# Mutations in a minibinder against a Cellulomonas DUF2087 protein

The surface covered by this binder, on a DUF2087 domain-containing protein from Cellulomonas, had two parts. One was a patch of proline-bearing loops beside a strand. The other was the target's C-terminal end, where acidic residues on a short helix led into a tryptophan and a phenylalanine. No binding was measured, and every structure and outcome described here was computed.

Target sequence: MDASLAHVCPAEKFLEHGRLVRTPRRLDDRALVLEHLASRLLAPGEKAAETSLTERLAAVTDDPVRLRRDLVEAGLVGRRRDGSEYWRERPTGHDDEPGARPGPEDAWF

Starting binder, 70 residues: NHRRDARALRRVGRRVIRVAARYSPEIEAKVRARLREFLETLASNPDFYPTFIRRMRRLERRGRAKIAAQ

This is the structural model for those sequences.
């Protein structure tokens, strides 16, 4: 096990192949995991339908409803009252990483 | 500083449009419309300005590199 990689990206110790497989016990670890996943699930400037976001959530967790709720409660993801549309509420330090979800601007050229 | 960031975002936006114009008038018009919509979305949350400035700079660099490789 390479401790230097875990130190560089602390959320990775809770993930296998980009999938959340271990529940963080510490609040700091939980926040790091949520920020890491938010950047991979929804790009700044993107508005996503619930069905699209659910599909992405299902790819990274066995409990998409819980993860979606956690992201909303953490203030990372916003939504319409009827739940039909989702967007990013705040940036994270992961938004420029190679694994971050490409924004709509990536398709402009 | 939100005012400085807003200026920087507008400046890089103009550069992106100029790159788009080198592709075609159709791509330029599309990019202008998309950028306008993008900036309208951002107007309510300036915390995203540094993120979008970095993304627009990356987009500009990629667009210029694609043209140069032809």
């Amino acid at each position: 096990m390479d401790a230097s990689l875990a130190h560089v990206c602390p959320a990775e110790k809770f993930l296998e192949h980009g999938r959340l497989v271990r529940t963080p016990r510490r609040l700091d670890d939980r926040a790091l995991v949520l920020e890491h996943l938010a950047s991979r699930l929804l790009a700044p400037g993107e508005k996503a339908a619930e069905t699209s976001l659910t599909e992405r959530l299902a790819a990274v967790t066995d409990d998409p409803v819980r993860l979606r709720r956690d992201l909303v409660e953490a203030g990372l993801v916003g939504r319409r009252r009827d739940g039909s549309e989702y967007w990013r509420e705040r940036p994270t330090g992961h938004d420029d990483e190679p694994g971050a979800r490409p924004g709509p601007e990536d398709a402009w050229f | 500083n939100h005012r400085r960031d807003a200026r920087a975002l507008r400046r890089v936006g103009r550069r992106v449009i100029r790159v788009a114009a080198r592709y075609s008038p159709e791509i330029e018009a599309k990019v202008r419309a998309r950028l306008r919509e993008f900036l309208e979305t951002l107007a309510s949350n300036p915390d995203f300005y540094p993120t979008f400035i970095r993304r627009m700079r990356r987009l500009e660099r990629r667009g210029r590199a694609k043209i140069a490789a032809q």

In the starting model, binder helix 1 lay against target F109, and helix 2 against target W108. Helix 3 stretched from the target loops carrying P44 and P91 to those same aromatic residues, passing the acidic D96, E105 and D106. Each candidate was a single mutation of the current lead, the best design up to that point.

## Candidate 1: N45H

With N45H, predicted binding improved over the starting design. Binder N45, in the loop between helices 2 and 3, had made a hydrogen bond to the backbone of target E89. Histidine also hydrogen-bonded to E89 and packed against it as well. Its ring offers both polar atoms and a flat face, which may explain the gain. This candidate became the current lead.

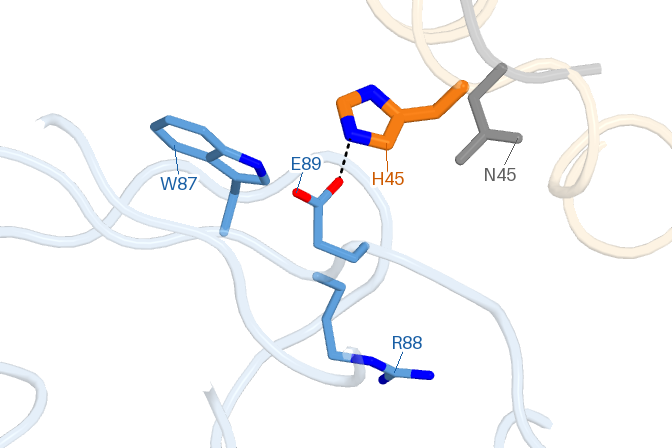
N45H beside target W87, R88 and E89, with the old side chain in gray, the new one in orange and target residues in blue. Only one of the repeated predictions is pictured each time, with dashes for its possible hydrogen bonds; some don't hold up in repeat predictions, and the text doesn't count them.

## Candidate 2: R34L

The predicted affinity with R34L trailed far behind that of the current lead. Binder R34, on helix 2, had rested against target W108, as arginine often does on an aromatic ring. The mutant could not be placed reliably on the target, so there were no new contacts to interpret. Arginine stayed.

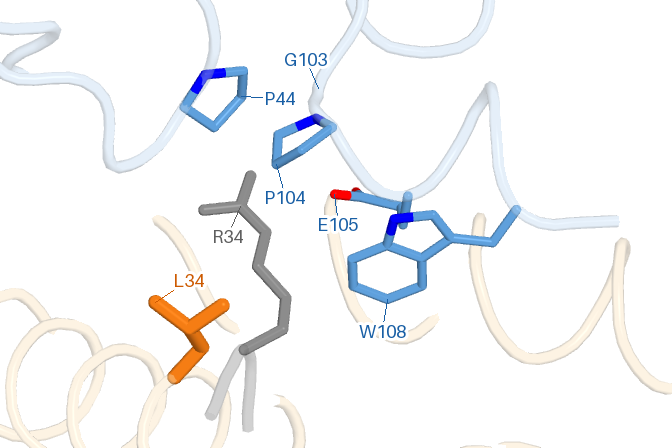
R34L, with the variant laid onto the earlier design's pose, near target P44, G103, P104, E105 and W108.

## Candidate 3: L42G

L42G probably made no difference to binding, according to the prediction. Neither residue at this helix 2 position touched the target consistently. Glycine tends to destabilize helices, but no such cost was apparent here. The mutation was not kept.

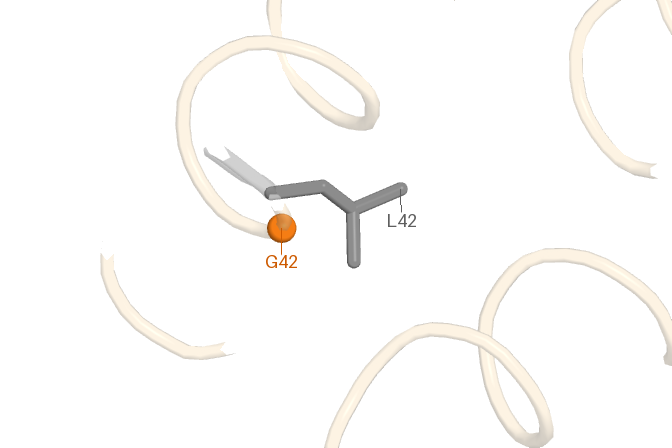
L42G, with no target residue near enough to draw.

## Candidate 4: A8E

Following A8E, modelled affinity held at the level of the current lead. Neither alanine nor glutamate at this helix 1 site made a lasting target contact, so the added charge presumably had little to attract or repel across the interface. Alanine remained.

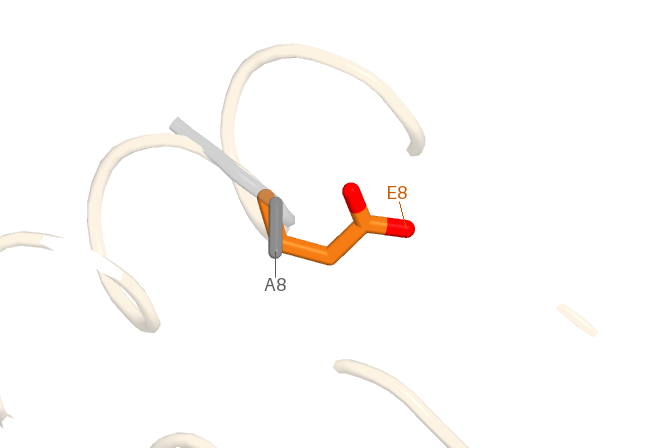
A8E, with no target residue within drawing range.

## Candidate 5: R34E

R34E was worth a look because it sharply impaired predicted binding. Whereas binder R34 had leaned on target W108, glutamate found no steady partner, and the binder shifted. Binder I27 came off target F109, binder K30 left target W108, and binder H45 lost its hydrogen bond to target E89. A carboxylate is a poor match for the face of a tryptophan, and nearby target E105 may have repelled it. The current lead stood.

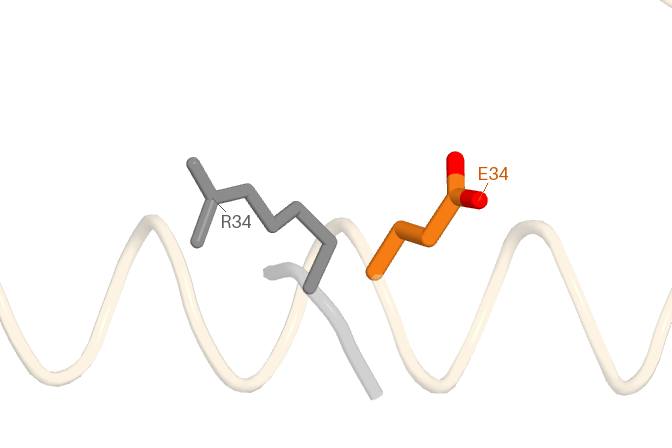
R34E, with the old binder laid onto the new pose and no target residue close enough to show.

## Candidate 6: F48I

After F48I, computed binding deteriorated greatly. Binder F48, early in helix 3, had nestled against target P44, R88, E89, R90 and P91. Isoleucine still reached P44, R90 and P91 but missed R88 and E89, and binder D47 lost its contact with target P91. The shorter, branched side chain apparently could not replace a broad ring, a shape that packs well against prolines. Phenylalanine was retained.

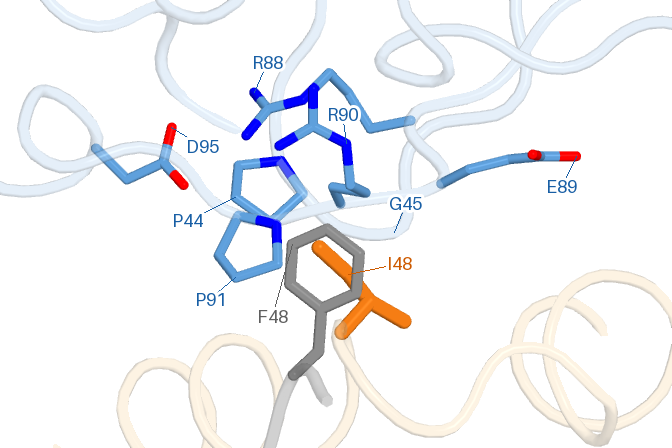
F48I among target P44, G45, R88, E89, R90, P91 and D95.

## Candidate 7: Y23I

The affinity predicted for Y23I roughly equalled that of the current lead. Both tyrosine and isoleucine at this helix 1 position lay against target F109, suggesting that the contact did not require an aromatic ring on the binder. The mutation was not carried forward.

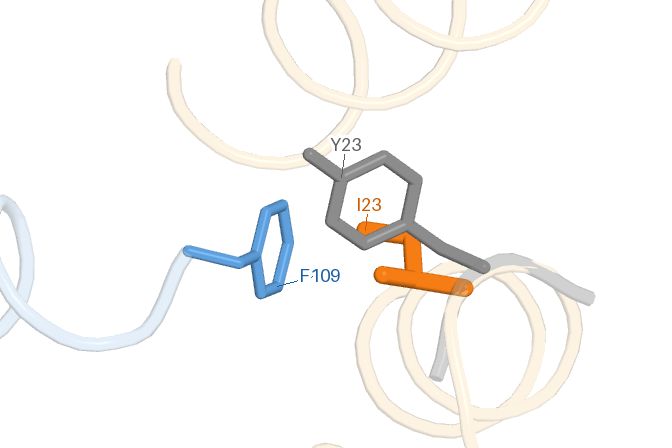
Y23I beside target F109, with the old binder laid onto the new pose.

## Candidate 8: Y23F

Y23F was predicted to make no real difference to binding. It removed only the hydroxyl of binder Y23, and the remaining ring still met target F109. Taken with the isoleucine result, this suggested that a sizeable nonpolar surface was enough here. The current lead kept its tyrosine.

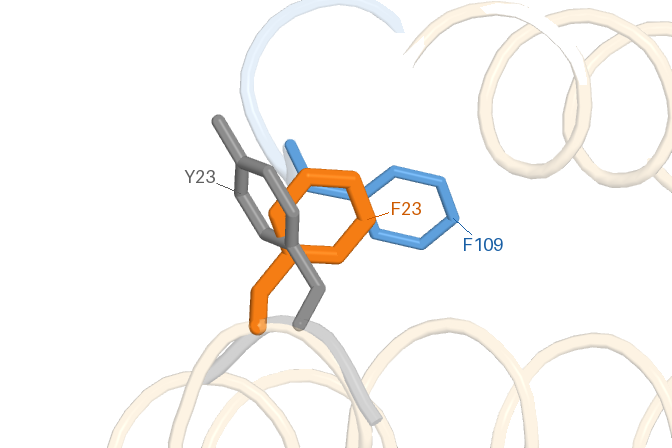
Y23F next to target F109, with the old binder superimposed on the new pose.

## Candidate 9: G63I

Following G63I, predicted affinity rose above that of the current lead. Binder G63, on helix 3, had only grazed target F109, whereas isoleucine packed against it. Covering that ring with a hydrophobic side chain plausibly helped, as might removing a flexible glycine from a helix.

Other contacts moved too. Binder Y23 left target F109, while binder R55 came off target P44 and switched its salt bridge from target E105 to D96. This candidate, carrying N45H and G63I, became the current lead.

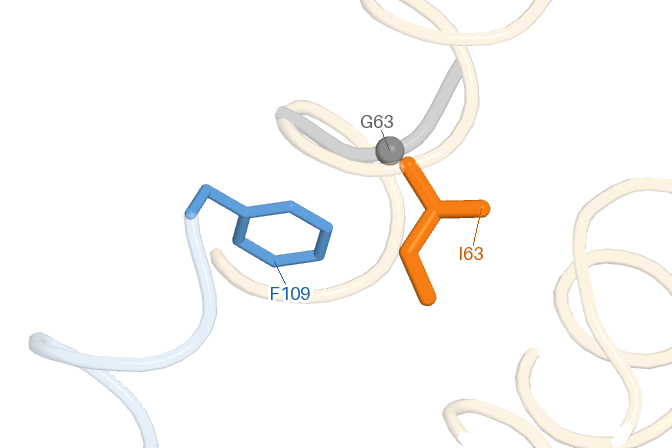
G63I beside target F109.

## Candidate 10: F38N

F38N deserved attention because it severely weakened modelled binding. Binder F38, on helix 2, had touched target G45 and W108 in the starting design but by now only brushed E105. Asparagine made no stable contact. Binder R34, T41 and R54 lost their packing against target W108, G45 and D96, respectively, although binder R55 regained target P44. Asparagine is a poor helix former and may have disturbed the local structure. It was not kept.

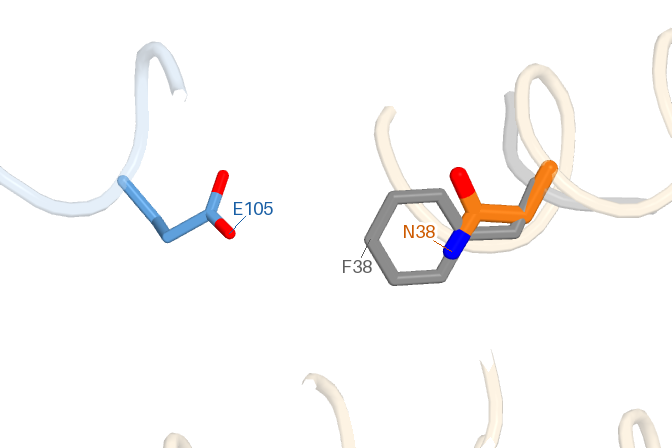
F38N near target E105.

## Candidate 11: F38E

With F38E, predicted binding remained comparable to that of the current lead. Like asparagine, glutamate gave up the marginal contact with target E105. Binder R55 again picked up target P44, this time losing its salt bridge to target D96.

Losing the ring therefore could not by itself explain the F38N result. Glutamate suits helices better than asparagine does, which would fit both outcomes, but the contacts did not settle the matter. Phenylalanine stayed.

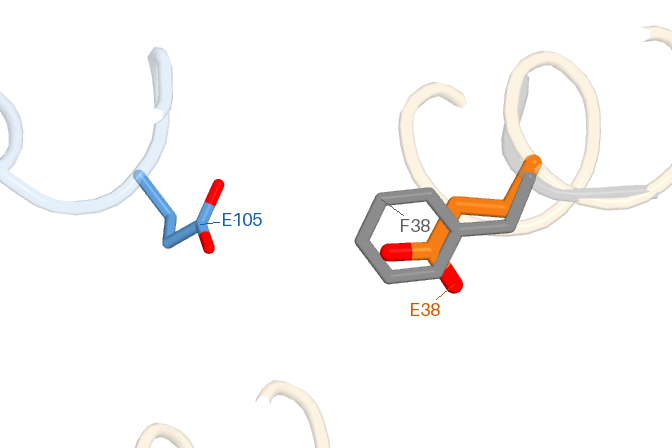
F38E near target E105.

## Candidate 12: R58P

The computed affinity with R58P fell short of the current lead's. Binder R58, in the middle of helix 3, had formed a salt bridge with target D106, and proline offered no replacement. Binder R55 switched from target D96 to E105, and binder R62 gained a hydrogen bond to the backbone of target E105. Proline lacks the backbone NH that a helix uses for hydrogen bonding, so strain may have added to the loss of charge. The mutation was dropped.

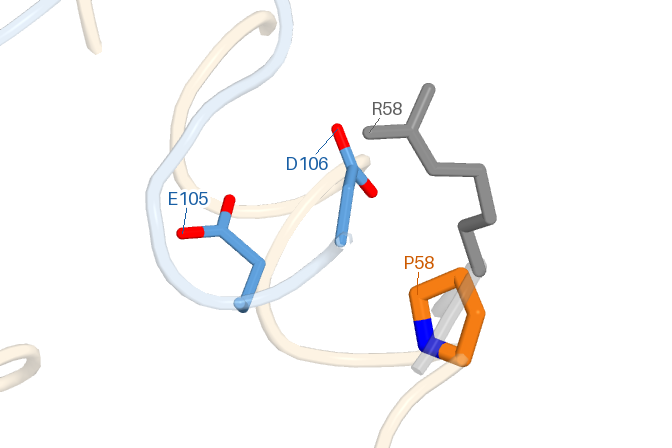
R58P alongside target E105 and D106.

## Candidate 13: R34L

R34L, now made on the lead carrying G63I, was predicted to improve binding. In this background binder R34 had packed against target P104 and W108 and formed a salt bridge with E105. Leucine packed against target E105 and W108, and binder Y23 returned to target F109. Binder R55 moved its hydrogen bond from the backbone of target D95 to that of P44, and its salt bridge from target D96 to E105. Binder R58 let go of target D106.

The same mutation had fared very badly as candidate 2, and only G63I distinguished the two backgrounds. Perhaps binder I63 steadied the target's aromatic end enough for leucine to make good use of its nonpolar surface. A result obtained in one background need not hold in another. This candidate became the current lead.

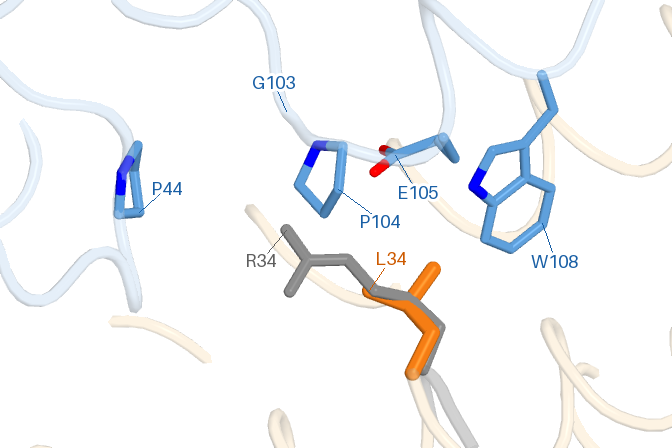
R34L with target P44, G103, P104, E105 and W108.

## Candidate 14: R58K

Following R58K, expected affinity was maintained. Binder R58 had by now paired with target D96, while lysine only skimmed target D106. That salt bridge seemed dispensable, at least with the positive charge preserved near these acidic residues. The current lead was unchanged.

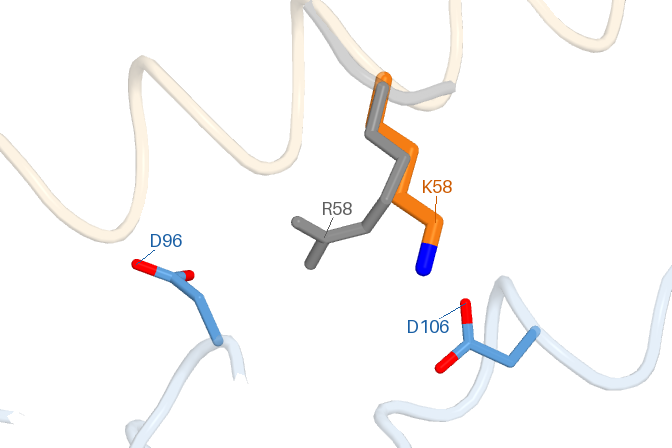
R58K with target D96 and D106.

## Candidate 15: F48E

F48E was instructive because it greatly impaired predicted binding. The packing of binder F48 against target P44 and R88 through P91 gave way to a salt bridge with target K47, and the binder moved. Binder V31 and T41 lost target W108 and G45, respectively, and binder H45 lost its hydrogen bond to target E89.

New contacts, from binder R58 to target D106 and binder L59 to target F109, did not compensate. As with F48I, the result suggested that the ring anchored the binder on these loops. Phenylalanine remained.

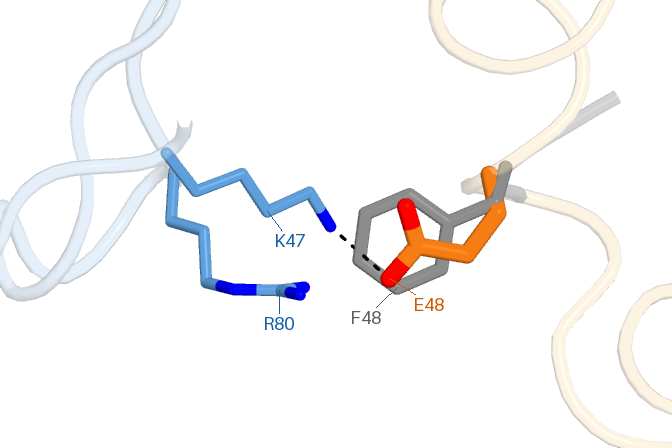
F48E near target K47 and R80, with the old binder laid onto the new pose.

## Candidate 16: L35Y

After L35Y, modelled binding stayed comparable to that of the current lead. Binder L35, on helix 2, had touched target W108 at the start but no longer held a consistent contact. Tyrosine made none either, which probably explains why the extra bulk mattered so little. It was not adopted.

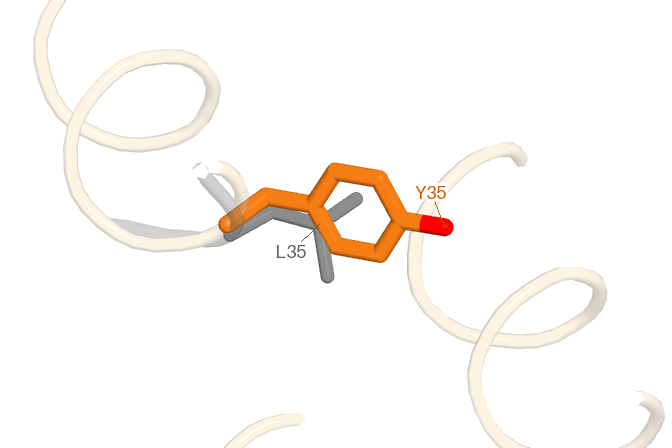
L35Y, with no target residue close enough to appear.

## Candidate 17: R62K

The predicted affinity with R62K about matched that of the current lead. Binder R62, on helix 3, had hydrogen-bonded to the backbone of target E105 and D106, packed against D106 and F109, and formed a salt bridge with D106. Lysine kept just the salt bridge and the F109 contact, so a long, positively charged side chain appeared sufficient. Arginine stayed.

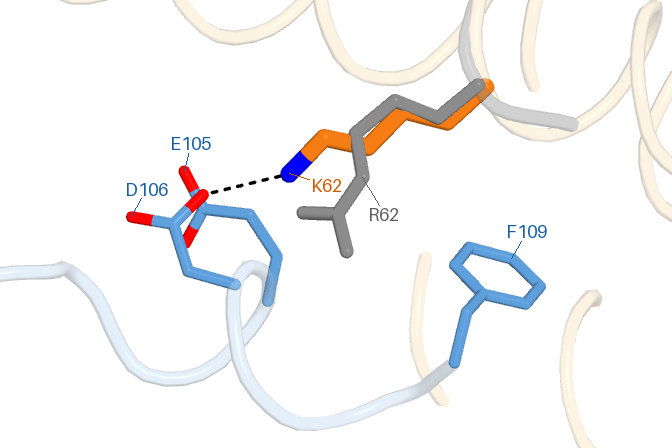
R62K beside target E105, D106 and F109.

## The final design: N45H, G63I and R34L

Candidate 13 was the best design overall. Its predicted binding was far better than that of the starting design, and its interface was modelled with confidence.

Final sequence: NHRRDARALRRVGRRVIRVAARYSPEIEAKVRALLREFLETLASHPDFYPTFIRRMRRLERRIRAKIAAQ

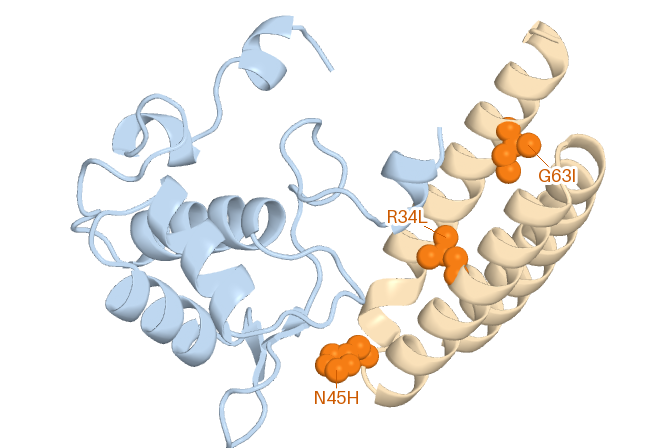
The whole final complex, with the target in pale blue, the binder in pale orange and the side chains that differ from the start as orange spheres.

## What this target wants from a binder

On the target's loops, the predictions favored phenylalanine at binder position 48, spanning target P44 and R88 through P91, with histidine at binder position 45 against target E89. At the target's aromatic end, they favored hydrophobic cover: isoleucine at binder position 63 on target F109 and, once that was present, leucine at binder position 34 on target W108. Binder I27, V31 and L59 also lined this patch, although they were never varied.

Basic residues along binder helix 3 complemented target D96, E105 and D106, and lysine served about as well as arginine at binder position 58 or 62. Binder positions 8, 23, 35 and 42 tolerated the substitutions tried.

The predictions argued against replacing the binder's ring at position 48 with isoleucine or glutamate, and against glutamate at 34, asparagine at 38 and proline at 58. Overall, they favored a binder with intact helices that covered both the target's prolines and its aromatic end, and that turned positive charges toward the acidic residues between them.